# Side Chains at the Interface of a Nanobody and a Methyltransferase

The target, an FkbM family methyltransferase from Helicobacter: MIDCGAYDGDTCLEFVRYVPEYEKIYALEPDSKLVPQLIENTKHLRCEVIPKGASHTKEIIYFAEENSGTSRISENNGIALEYDSIDNILKTNSMNMGGGHKNNSKPVSFIKIDIEGGELNALKGAKETITTYRPKLAICMYHRREDFITLPQFILSLNPHYKLYLRNRNPLAEDTILFAINDT

The starting binder, a nanobody (VHH) of 124 residues: DVQLVESGGGLVQPGGSLRLSCAASGFTISDYHMSWFRQAPGKEREFIGAIIHKGIIQYYAVSEKGRFTISRDNSKNTLYLQMNSLRPEDTAVYYCAAIDPKSKHIRESAVDYWGQGTLVTVSS

This is the structural model for those sequences.
């Protein structure tokens, strides 16, 4: 499982309740303030915490501190958050274990993406993983108005056999999750 | 001027199949997000699925469990809902809906035009 936007590990804990036979979790969280709690909450699991966010490429993004307001952010007055692609993160970890033959093993069966409007970039950075392993996808679809078109367009461009489902438990529709499940 | 007319409803036994049609007039269905909703007796209207304007993107409610398929025939200006493995809980009035392509979402509140509905009864 790959959990993008792991926060405190709530999705990781929920996943292991329903899939007790899991192999490994990669929990991605770029916010260094959240990482200690994430590690503590997942220390009993087969979980590797990666202090990076998911994007289309490796990059560093600077954010204002909590009390800074909306001022311009620079390297000297912001918090640096590290981002990388899912494809590169998995390649790096596979090289450490000598992984190169993955067609008959499905090392990635599920990807969750909840990263506050970076969902399309995270998908772009997972292009090889998605085309190779065809994981189930669970993606927050309410952070950007265009998400309900651009996210499925990209997913189907990688594999037209994905079936798309919406889950909306809130009548106000602020909690819409896109599920993509490979039908072949 | 705009009209949506559903047809193909009726009585079917559990496990059966039905195909609903929605004939549109006064607009071109490929220019709109097209959707199916249903309302069971005593319940609120619920989303079944949608097909996005000018594309192949299709969405379904998770609760339908892959039993339903939406398609459209642009040459006939008609939307379809194929329903398989029908159960008594699928008994409802089924509505065709058109949603403006400029809408920020495809929920019920974004529907510009409704059909009158067609009744599907699943009973043994």
């Amino acid at each position: 499982m790959i959990d993008c936007g792991a926060y405190d590990g709530d999705t990781c804990l929920e996943f292991v309740r329903y899939v007790p036979e899991y192999e490994k979790i990669y929990a991605l969280e770029p916010d260094s303030k959240l990482v200690p709690q994430l590690i503590e909450n997942t220390k009993h699991l087969r979980c590797e915490v990666i202090p990076k966010g998911a994007s289309h490429t490796k990059e560093i993004i600077y954010f204002a501190e909590e009390n800074s307001g909306t001022s311009r952010i620079s390297e000297n007055n912001g918090i640096a958050l590290e981002y990388d692609s899912i494809d590169n993160i998995l390649k790096t970890n596979s090289m450490n274990m000598g992984g190169g033959h993955k067609n008959n093993s499905k090392p990635v069966s599920f990807i969750k993406i909840d990263i506050e409007g970076g969902e399309l970039n995270a998908l772009k950075g997972a292009k090889e993983t998605i085309t190779t392993y065809r994981p189930k996808l669970a993606i927050c679809m309410y952070h950007r108005r265009e998400d309900f078109i651009t996210l499925p367009q990209f997913i189907l461009s990688l594999n037209p056999h994905y079936k798309l489902y919406l889950r909306n438990r809130n009548p106000l529709a602020e909690d819409t999750i896109l599920f993509a499940i490979n039908d072949t | 001027d705009v009209q949506l007319v559903e047809s193909g409803g009726g009585l079917v036994q559990p496990g059966g199949s039905l195909r609903l049609s929605c004939a549109a007039s006064g607009f071109t269905i490929s220019d709109y997000h097209m959707s199916w909703f249903r309302q069971a007796p005593g319940k609120e209207r619920e989303f079944i699925g949608a097909i996005i304007h000018k594309g192949i993107i299709q969405y379904y409610a998770v609760s339908e469990k892959g039993r339903f398929t939406i398609s459209r025939d642009n040459s006939k200006n008609t939307l379809y809902l194929q329903m398989n493995s029908l159960r008594p809980e699928d008994t409802a009035v089924y509505y065709c809906a058109a949603i403006d392509p400029k809408s920020k979402h495809i929920r019920e509140s974004a529907v510009d035009y409704w059909g009158q509905g067609t009744l599907v009864t699943v009973s043994s």

The site is largely hydrophobic. Target residues R145, F148, P152 and Q153 are helical, L164 through R167 form a strand, and A173 lies in a loop. Binder framework residues Y60 and V62 make backbone hydrogen bonds with that strand, while the CDR loops gather around target F148.

Numbering is sequential along each chain and follows no antibody scheme. All structures and binding changes here are computed, and none is confirmed by measurement. Each step mutates the reference, meaning the best binder so far, and is compared with it.

## 1. Positions 59 and 103

With Y to D at position 59 and S to T at position 103, predicted engagement with the target fades sharply. Binder Y59, in CDR2, nestles among target M141, F148, P152, L164, L166 and L178 and hydrogen bonds to the F148 backbone. Short, charged aspartate probably suits this pocket poorly, although the CDR3 mutation may contribute. The variant cannot be placed reliably, and the starting design remains the reference.

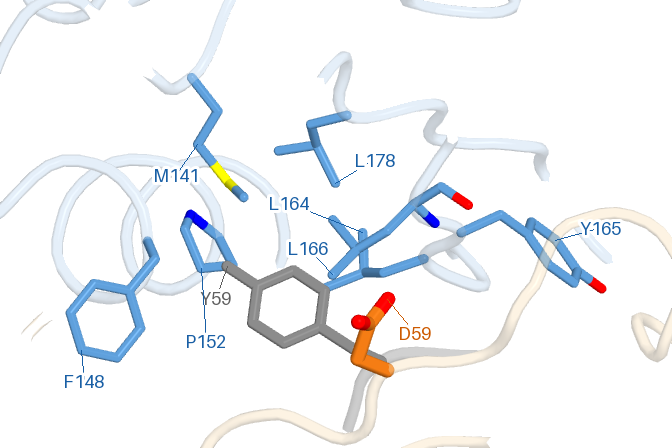
Y to D at position 59, overlaid on the reference pose near target F148 and L166, with the old side chain gray, the new one orange and target residues blue. In every panel, a dashed line is a polar contact in that particular model; the text goes by what most predictions agree on, which may be fewer bonds.

## 2. Positions 57 and 108

For I to D at position 57 with E to P at position 108, predicted affinity falls steeply. Binder I57, in CDR2, rests against target P152 and Q153, while binder E108, in CDR3, has no lasting contact. No dependable pose emerges. Aspartate may spoil nonpolar packing, and proline may distort the loop. Neither is kept.

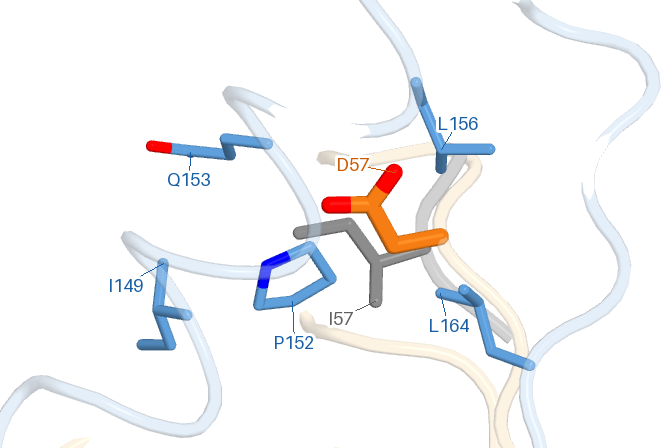
I to D at position 57, overlaid on the reference pose beside target P152 and Q153.

## 3. Positions 59 and 104

As I read the prediction, Y to E at position 59 with K to L at position 104 is a large loss for binding. The variant's placement is uncertain, and it is dropped. Glutamate reaches farther than aspartate but would still bury a charge in the tyrosine's pocket. Replacing binder K104, which lies against target R145, may add to the cost.

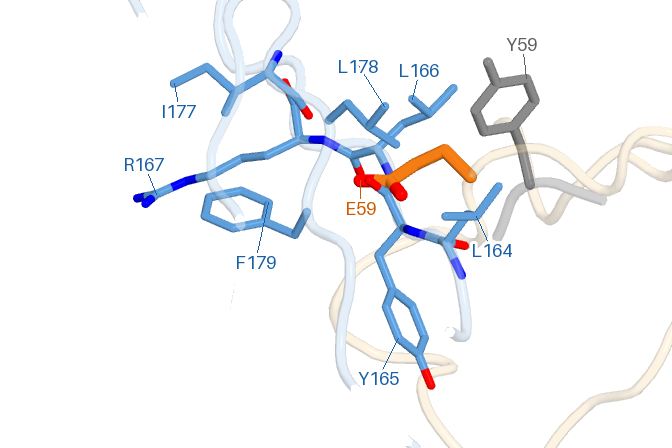
Y to E at position 59, overlaid on the reference pose near target L164, L166 and L178.

## 4. Positions 33, 57, 101 and 107

Were the binder to take on H to N at position 33, I to D at position 57, P to K at position 101 and R to F at position 107, the expected result would be a severe loss of binding. In the reference, binder H33 meets target F148, binder R107 meets target A173, and binder P101 has no steady partner. The variant has no trustworthy pose and is set aside. Aspartate at 57 recurs from step 2, making it a suspect, but the effects cannot be separated here.

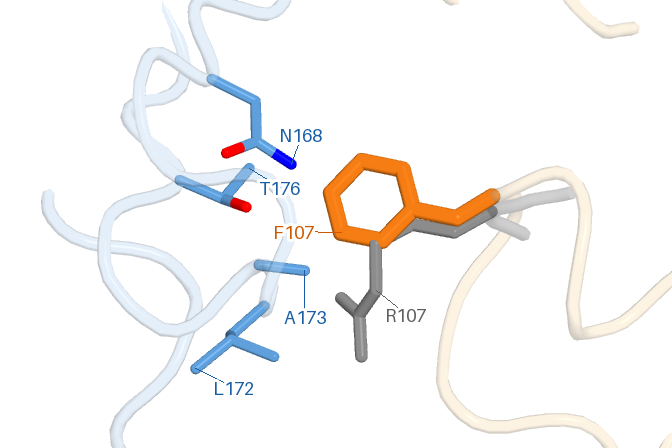
R to F at position 107, overlaid on the reference pose near target N168, A173 and T176.

## 5. Positions 33, 52, 58 and 106

For H to M at position 33, I to F at position 52, Q to W at position 58 and I to W at position 106, the model gives greatly impaired binding. Binder H33, I52 and I106 converge on target F148, and binder Q58 grazes target L164. Large rings could overcrowd this region, though without a credible pose that remains an inference. The reference stands.

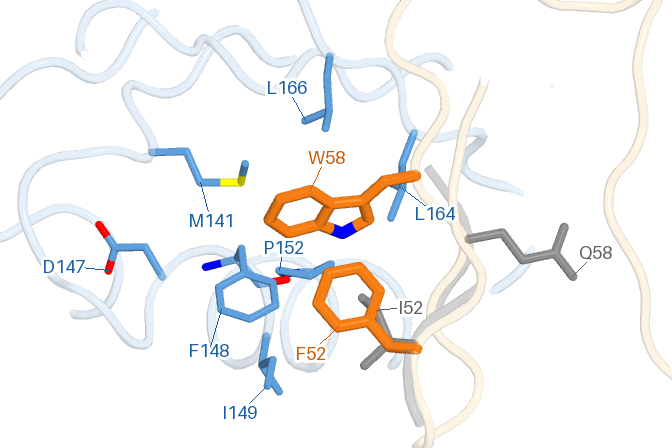
Q to W at position 58 and I to F at position 52, overlaid on the reference pose near target F148 and L164.

## 6. Positions 57 and 105

Applied to this binder, I to T at position 57 with H to Y at position 105 is predicted to be highly detrimental. The complex is left ill defined, and neither mutation is retained. Threonine keeps isoleucine's branching but offers target P152 less nonpolar surface. Binder H105 only brushes target F148, although a larger ring there could also interfere.

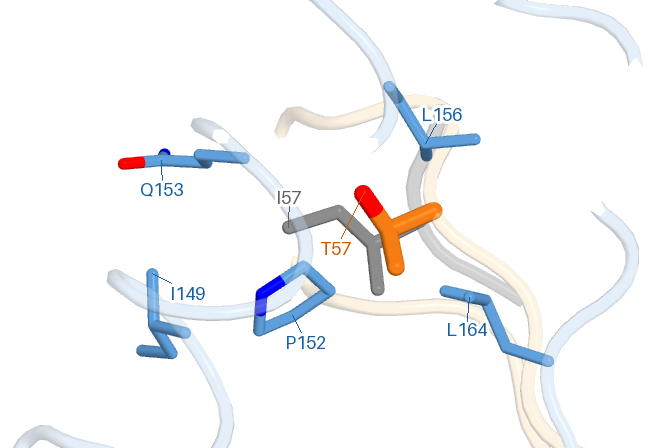
I to T at position 57, overlaid on the reference pose near target I149 and P152.

## 7. Positions 57 and 103

When I to T at position 57 comes with S to G at position 103, modelled engagement again weakens greatly, with no reliable pose. Binder S103 makes only glancing contact with target F148, but glycine could loosen CDR3. The threonine shared with step 6 is the simpler explanation. The reference is unchanged.

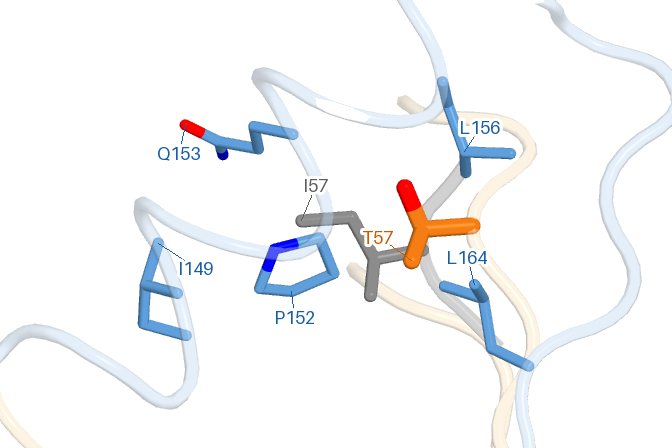
I to T at position 57, with target P152, Q153 and L156.

## 8. Positions 57 and 103 again

For I to P at position 57 with S to G at position 103, computed affinity drops far below the reference. The variant finds no convincing placement and is discarded. Proline is nonpolar, but it restricts the backbone and removes an amide hydrogen, which may reshape CDR2 beside target P152. The glycine's share is unknown.

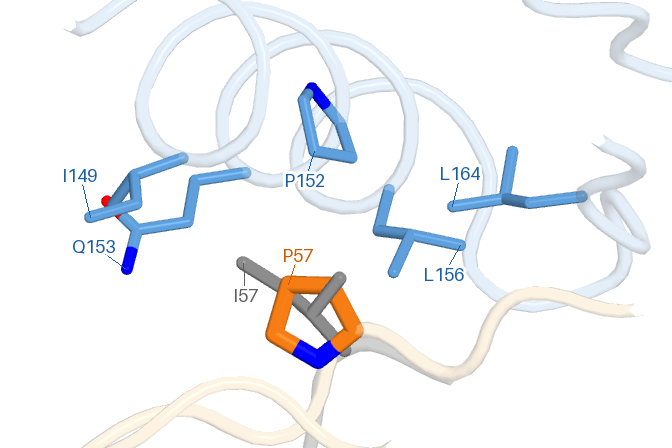
I to P at position 57, with target I149, P152 and Q153.

## 9. Positions 59 and 107

To my eye, Y to I at position 59 with R to K at position 107 is a major predicted loss. No pose can be trusted, and the reference stays. Isoleucine lacks tyrosine's ring and the hydroxyl that can bond to the backbone of target F148, so hydrophobicity alone may be insufficient. Lysine keeps arginine's charge but might lose its hydrogen bond to target A173.

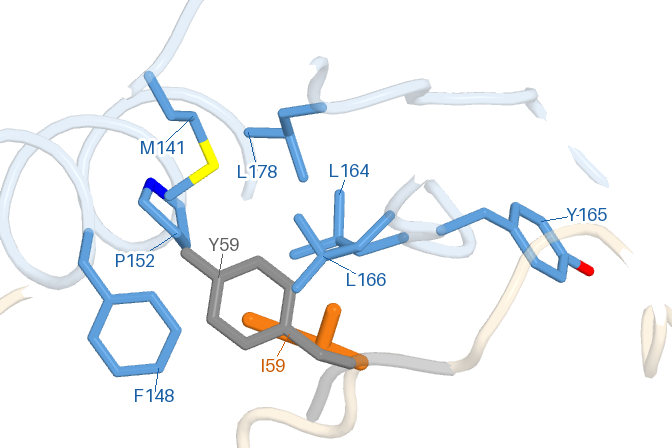
Y to I at position 59, with target M141, F148 and L166.

## 10. Positions 33 and 107

Were the binder to adopt just H to N at position 33 and R to F at position 107, predicted binding would improve. In CDR3, binder R107 touches target A173 and hydrogen bonds to its backbone. F107 gives up that bond but lies against target L166, N168, A173 and T176. In CDR1, binder N33 merely skims target F148, where histidine sits closely.

The ring's broader packing is a plausible cause, though neither mutation is isolated. Both enter the reference. They also appear in step 4, which points to the mutations at 57 or 101 for that loss.

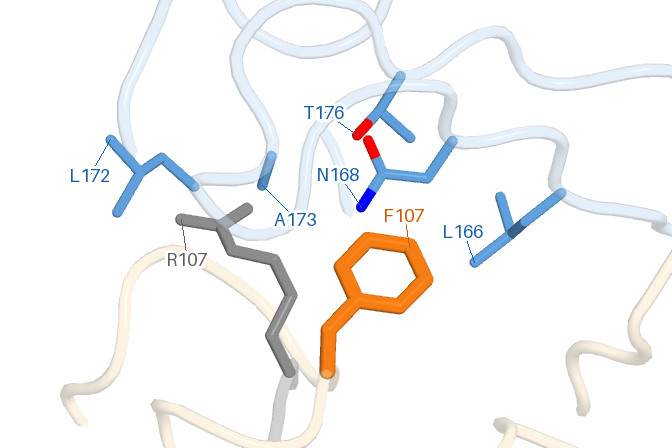
R to F at position 107, with target L166, N168, A173 and T176.

## 11. Positions 58 and 102

For Q to V at position 58 and K to Q at position 102, the model returns improved binding. Before and after, binder position 58 hardly reaches target L164, and binder position 102 hardly reaches target R145. The contacts do not explain the gain, although valine's preference for strands might steady CDR2. Both mutations are carried forward.

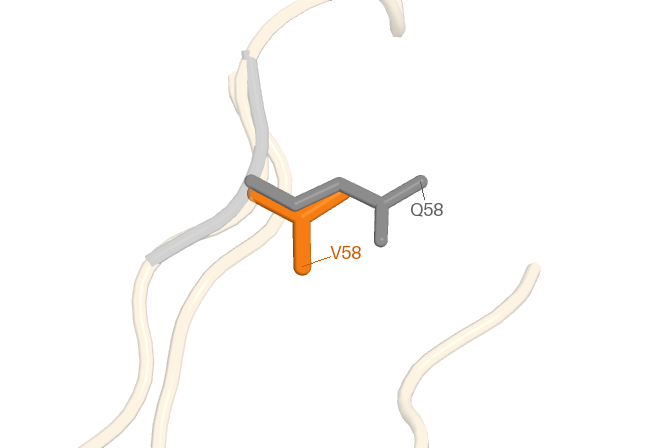
Q to V at position 58, with no target residue near enough to draw.

## 12. Positions 52, 57, 107 and 108

Together, I to R at position 52, I to V at position 57, F to Y at position 107 and E to D at position 108 are predicted to be very harmful to binding. The pose is unresolved, and the reference holds. Arginine would bring charge beside target F148, valine would shorten a side chain now resting on target I149 and P152, and tyrosine would add a hydroxyl to a packed ring. Any of these could matter.

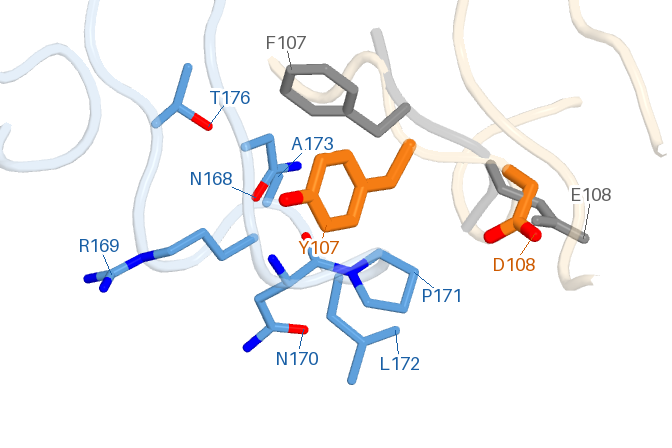
F to Y at position 107 and E to D at position 108, overlaid on the reference pose near target N168, P171 and A173.

## 13. Positions 57, 103, 104 and 105

With I to T at position 57, S to V at position 103, K to G at position 104 and H to Y at position 105, expected engagement fades drastically. In the reference, binder K104 meets target R145 and binder H105 now meets target A173. Altering this stretch may compound the cost of threonine at 57, but no dependable pose shows how. Nothing is kept.

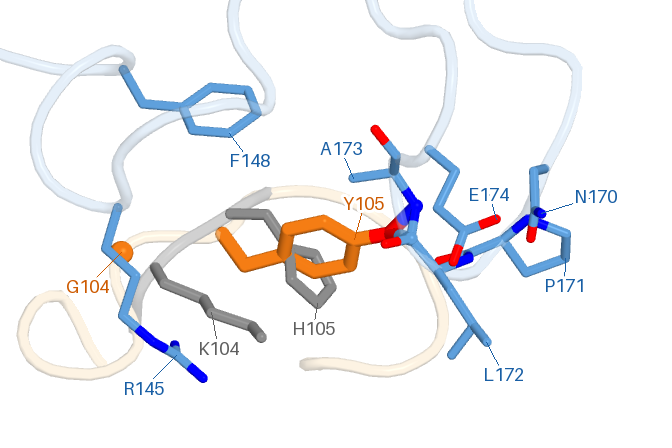
H to Y at position 105 and K to G at position 104, with target R145, F148 and A173.

## 14. Positions 57 and 107

For I to E at position 57 with F to R at position 107, predicted affinity falls a long way. Both mutations put charge where nonpolar side chains meet the target, and the variant cannot be positioned with confidence. The starting design accommodates arginine at 107, so glutamate near target I149 and P152 is the stronger suspect. The reference remains.

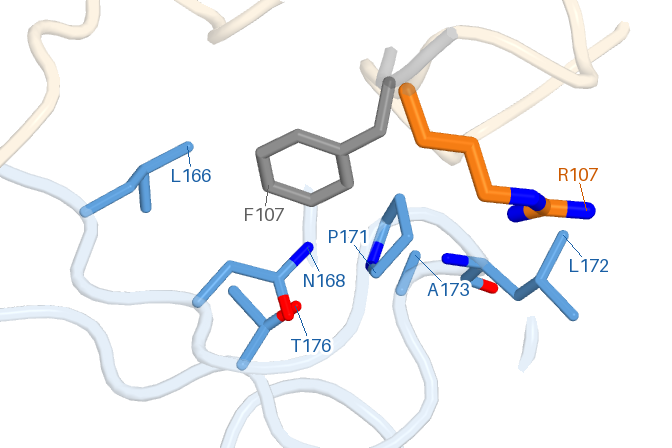
F to R at position 107, overlaid on the reference pose near target L166, N168 and A173.

## 15. Positions 33 and 107

The way I see the computed result, N to Q at position 33 with F to D at position 107 is a loss for binding. Binder Q33 grazes target F148 much as asparagine does. Binder D107, however, loses the ring's contacts and only brushes target P171, while binder H105 loses its packing against target A173. This suggests that the ring helps seat CDR3. Neither mutation is adopted.

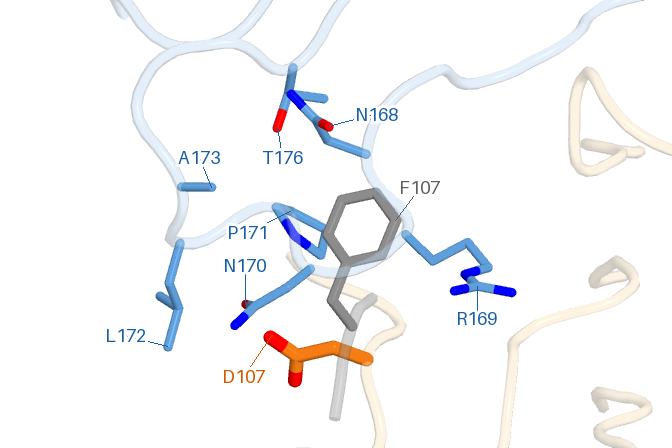
F to D at position 107, with target N168, P171 and A173.

## 16. Positions 52, 54, 102 and 104

Were the binder to carry I to L at position 52, K to N at position 54, Q to K at position 102 and K to N at position 104, the modelled result would be better binding. Binder L52 keeps the contact with target F148, and binder N104 keeps that with target R145. Binder N54 gains a light touch on target Q153, while the restored binder K102 stays marginal.

Leucine may fit better, or removing the charge at 104 may ease repulsion from target R145. The contacts change too little to decide. All four mutations join the reference.

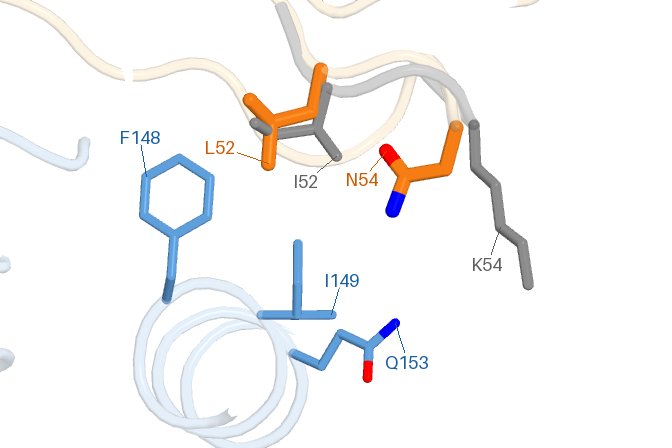
I to L at position 52 and K to N at position 54, with target F148, I149 and Q153.

## 17. Positions 57 and 109

Applied to this reference, I to T at position 57 with S to T at position 109 is predicted to be detrimental. Binder T57 still meets target P152 but loses target I149. Binder T109 rests on target P171 and hydrogen bonds to its backbone, where serine scarcely makes contact. The added bond apparently fails to repay the lost nonpolar packing, and the pair is dropped.

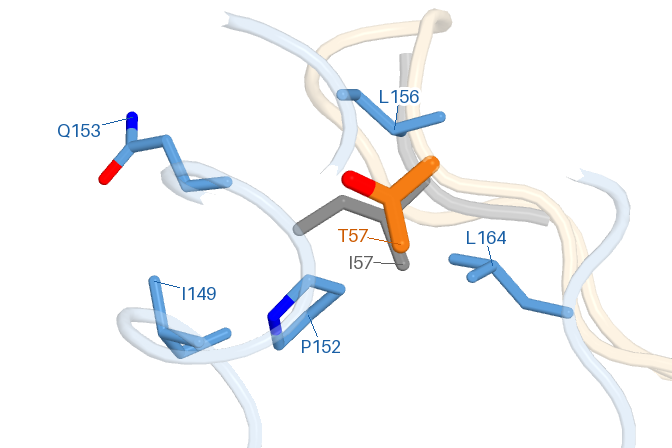
I to T at position 57, with target I149 and P152.

## 18. Positions 57 and 107 again

With I to E at position 57 and F to G at position 107, predicted engagement weakens severely. The binder adopts a different pose, with its E57 grazing target A64 and its G107 forming a backbone hydrogen bond with target I60. These contacts probably reflect displacement after two nonpolar anchors are removed. The reference is retained.

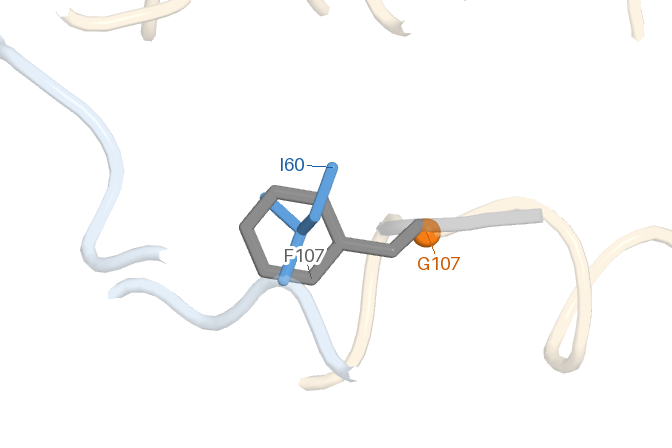
F to G at position 107 near target I60, with the reference binder overlaid on the new pose.

## The resulting design

The best design overall comes from step 16: DVQLVESGGGLVQPGGSLRLSCAASGFTISDYNMSWFRQAPGKEREFIGAILHNGIIVYYAVSEKGRFTISRDNSKNTLYLQMNSLRPEDTAVYYCAAIDPKSNHIFESAVDYWGQGTLVTVSS

It differs from the start at binder N33, L52, N54, V58, N104 and F107. Its predicted binding is far better, and its interface is modelled with confidence.

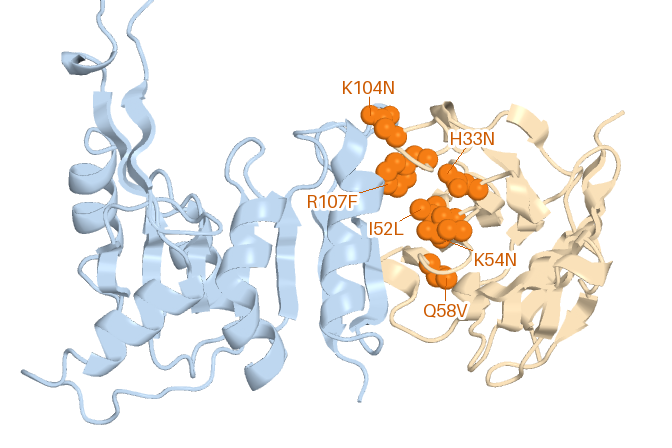
The whole final complex, with the target pale blue, the binder pale orange and side chains that differ from the start as orange spheres.

## What this target wants from a binder

The predictions favor a nonpolar core beside paired backbones. Binder Y59 supplies a ring and a hydrogen bond in the pocket by target F148, while binder Y60 and V62 bond to the target strand. Binder L52 and I106 give target F148 medium-sized aliphatic partners, and binder I57 covers target I149 and P152. At binder position 107, the favored designs carry phenylalanine, spanning target L166, N168, A173 and T176. Nearby, binder H105 meets target A173, and neutral binder N104 meets target R145.

The predictions argue against charge at binder positions 57, 59 and 107, and against adding several bulky rings around target F148. Every variant that replaces binder I57 or Y59 fares worse, even with a nonpolar substitute. Each also carries other mutations, so the evidence is cumulative, but it favors leaving that isoleucine and that tyrosine in place.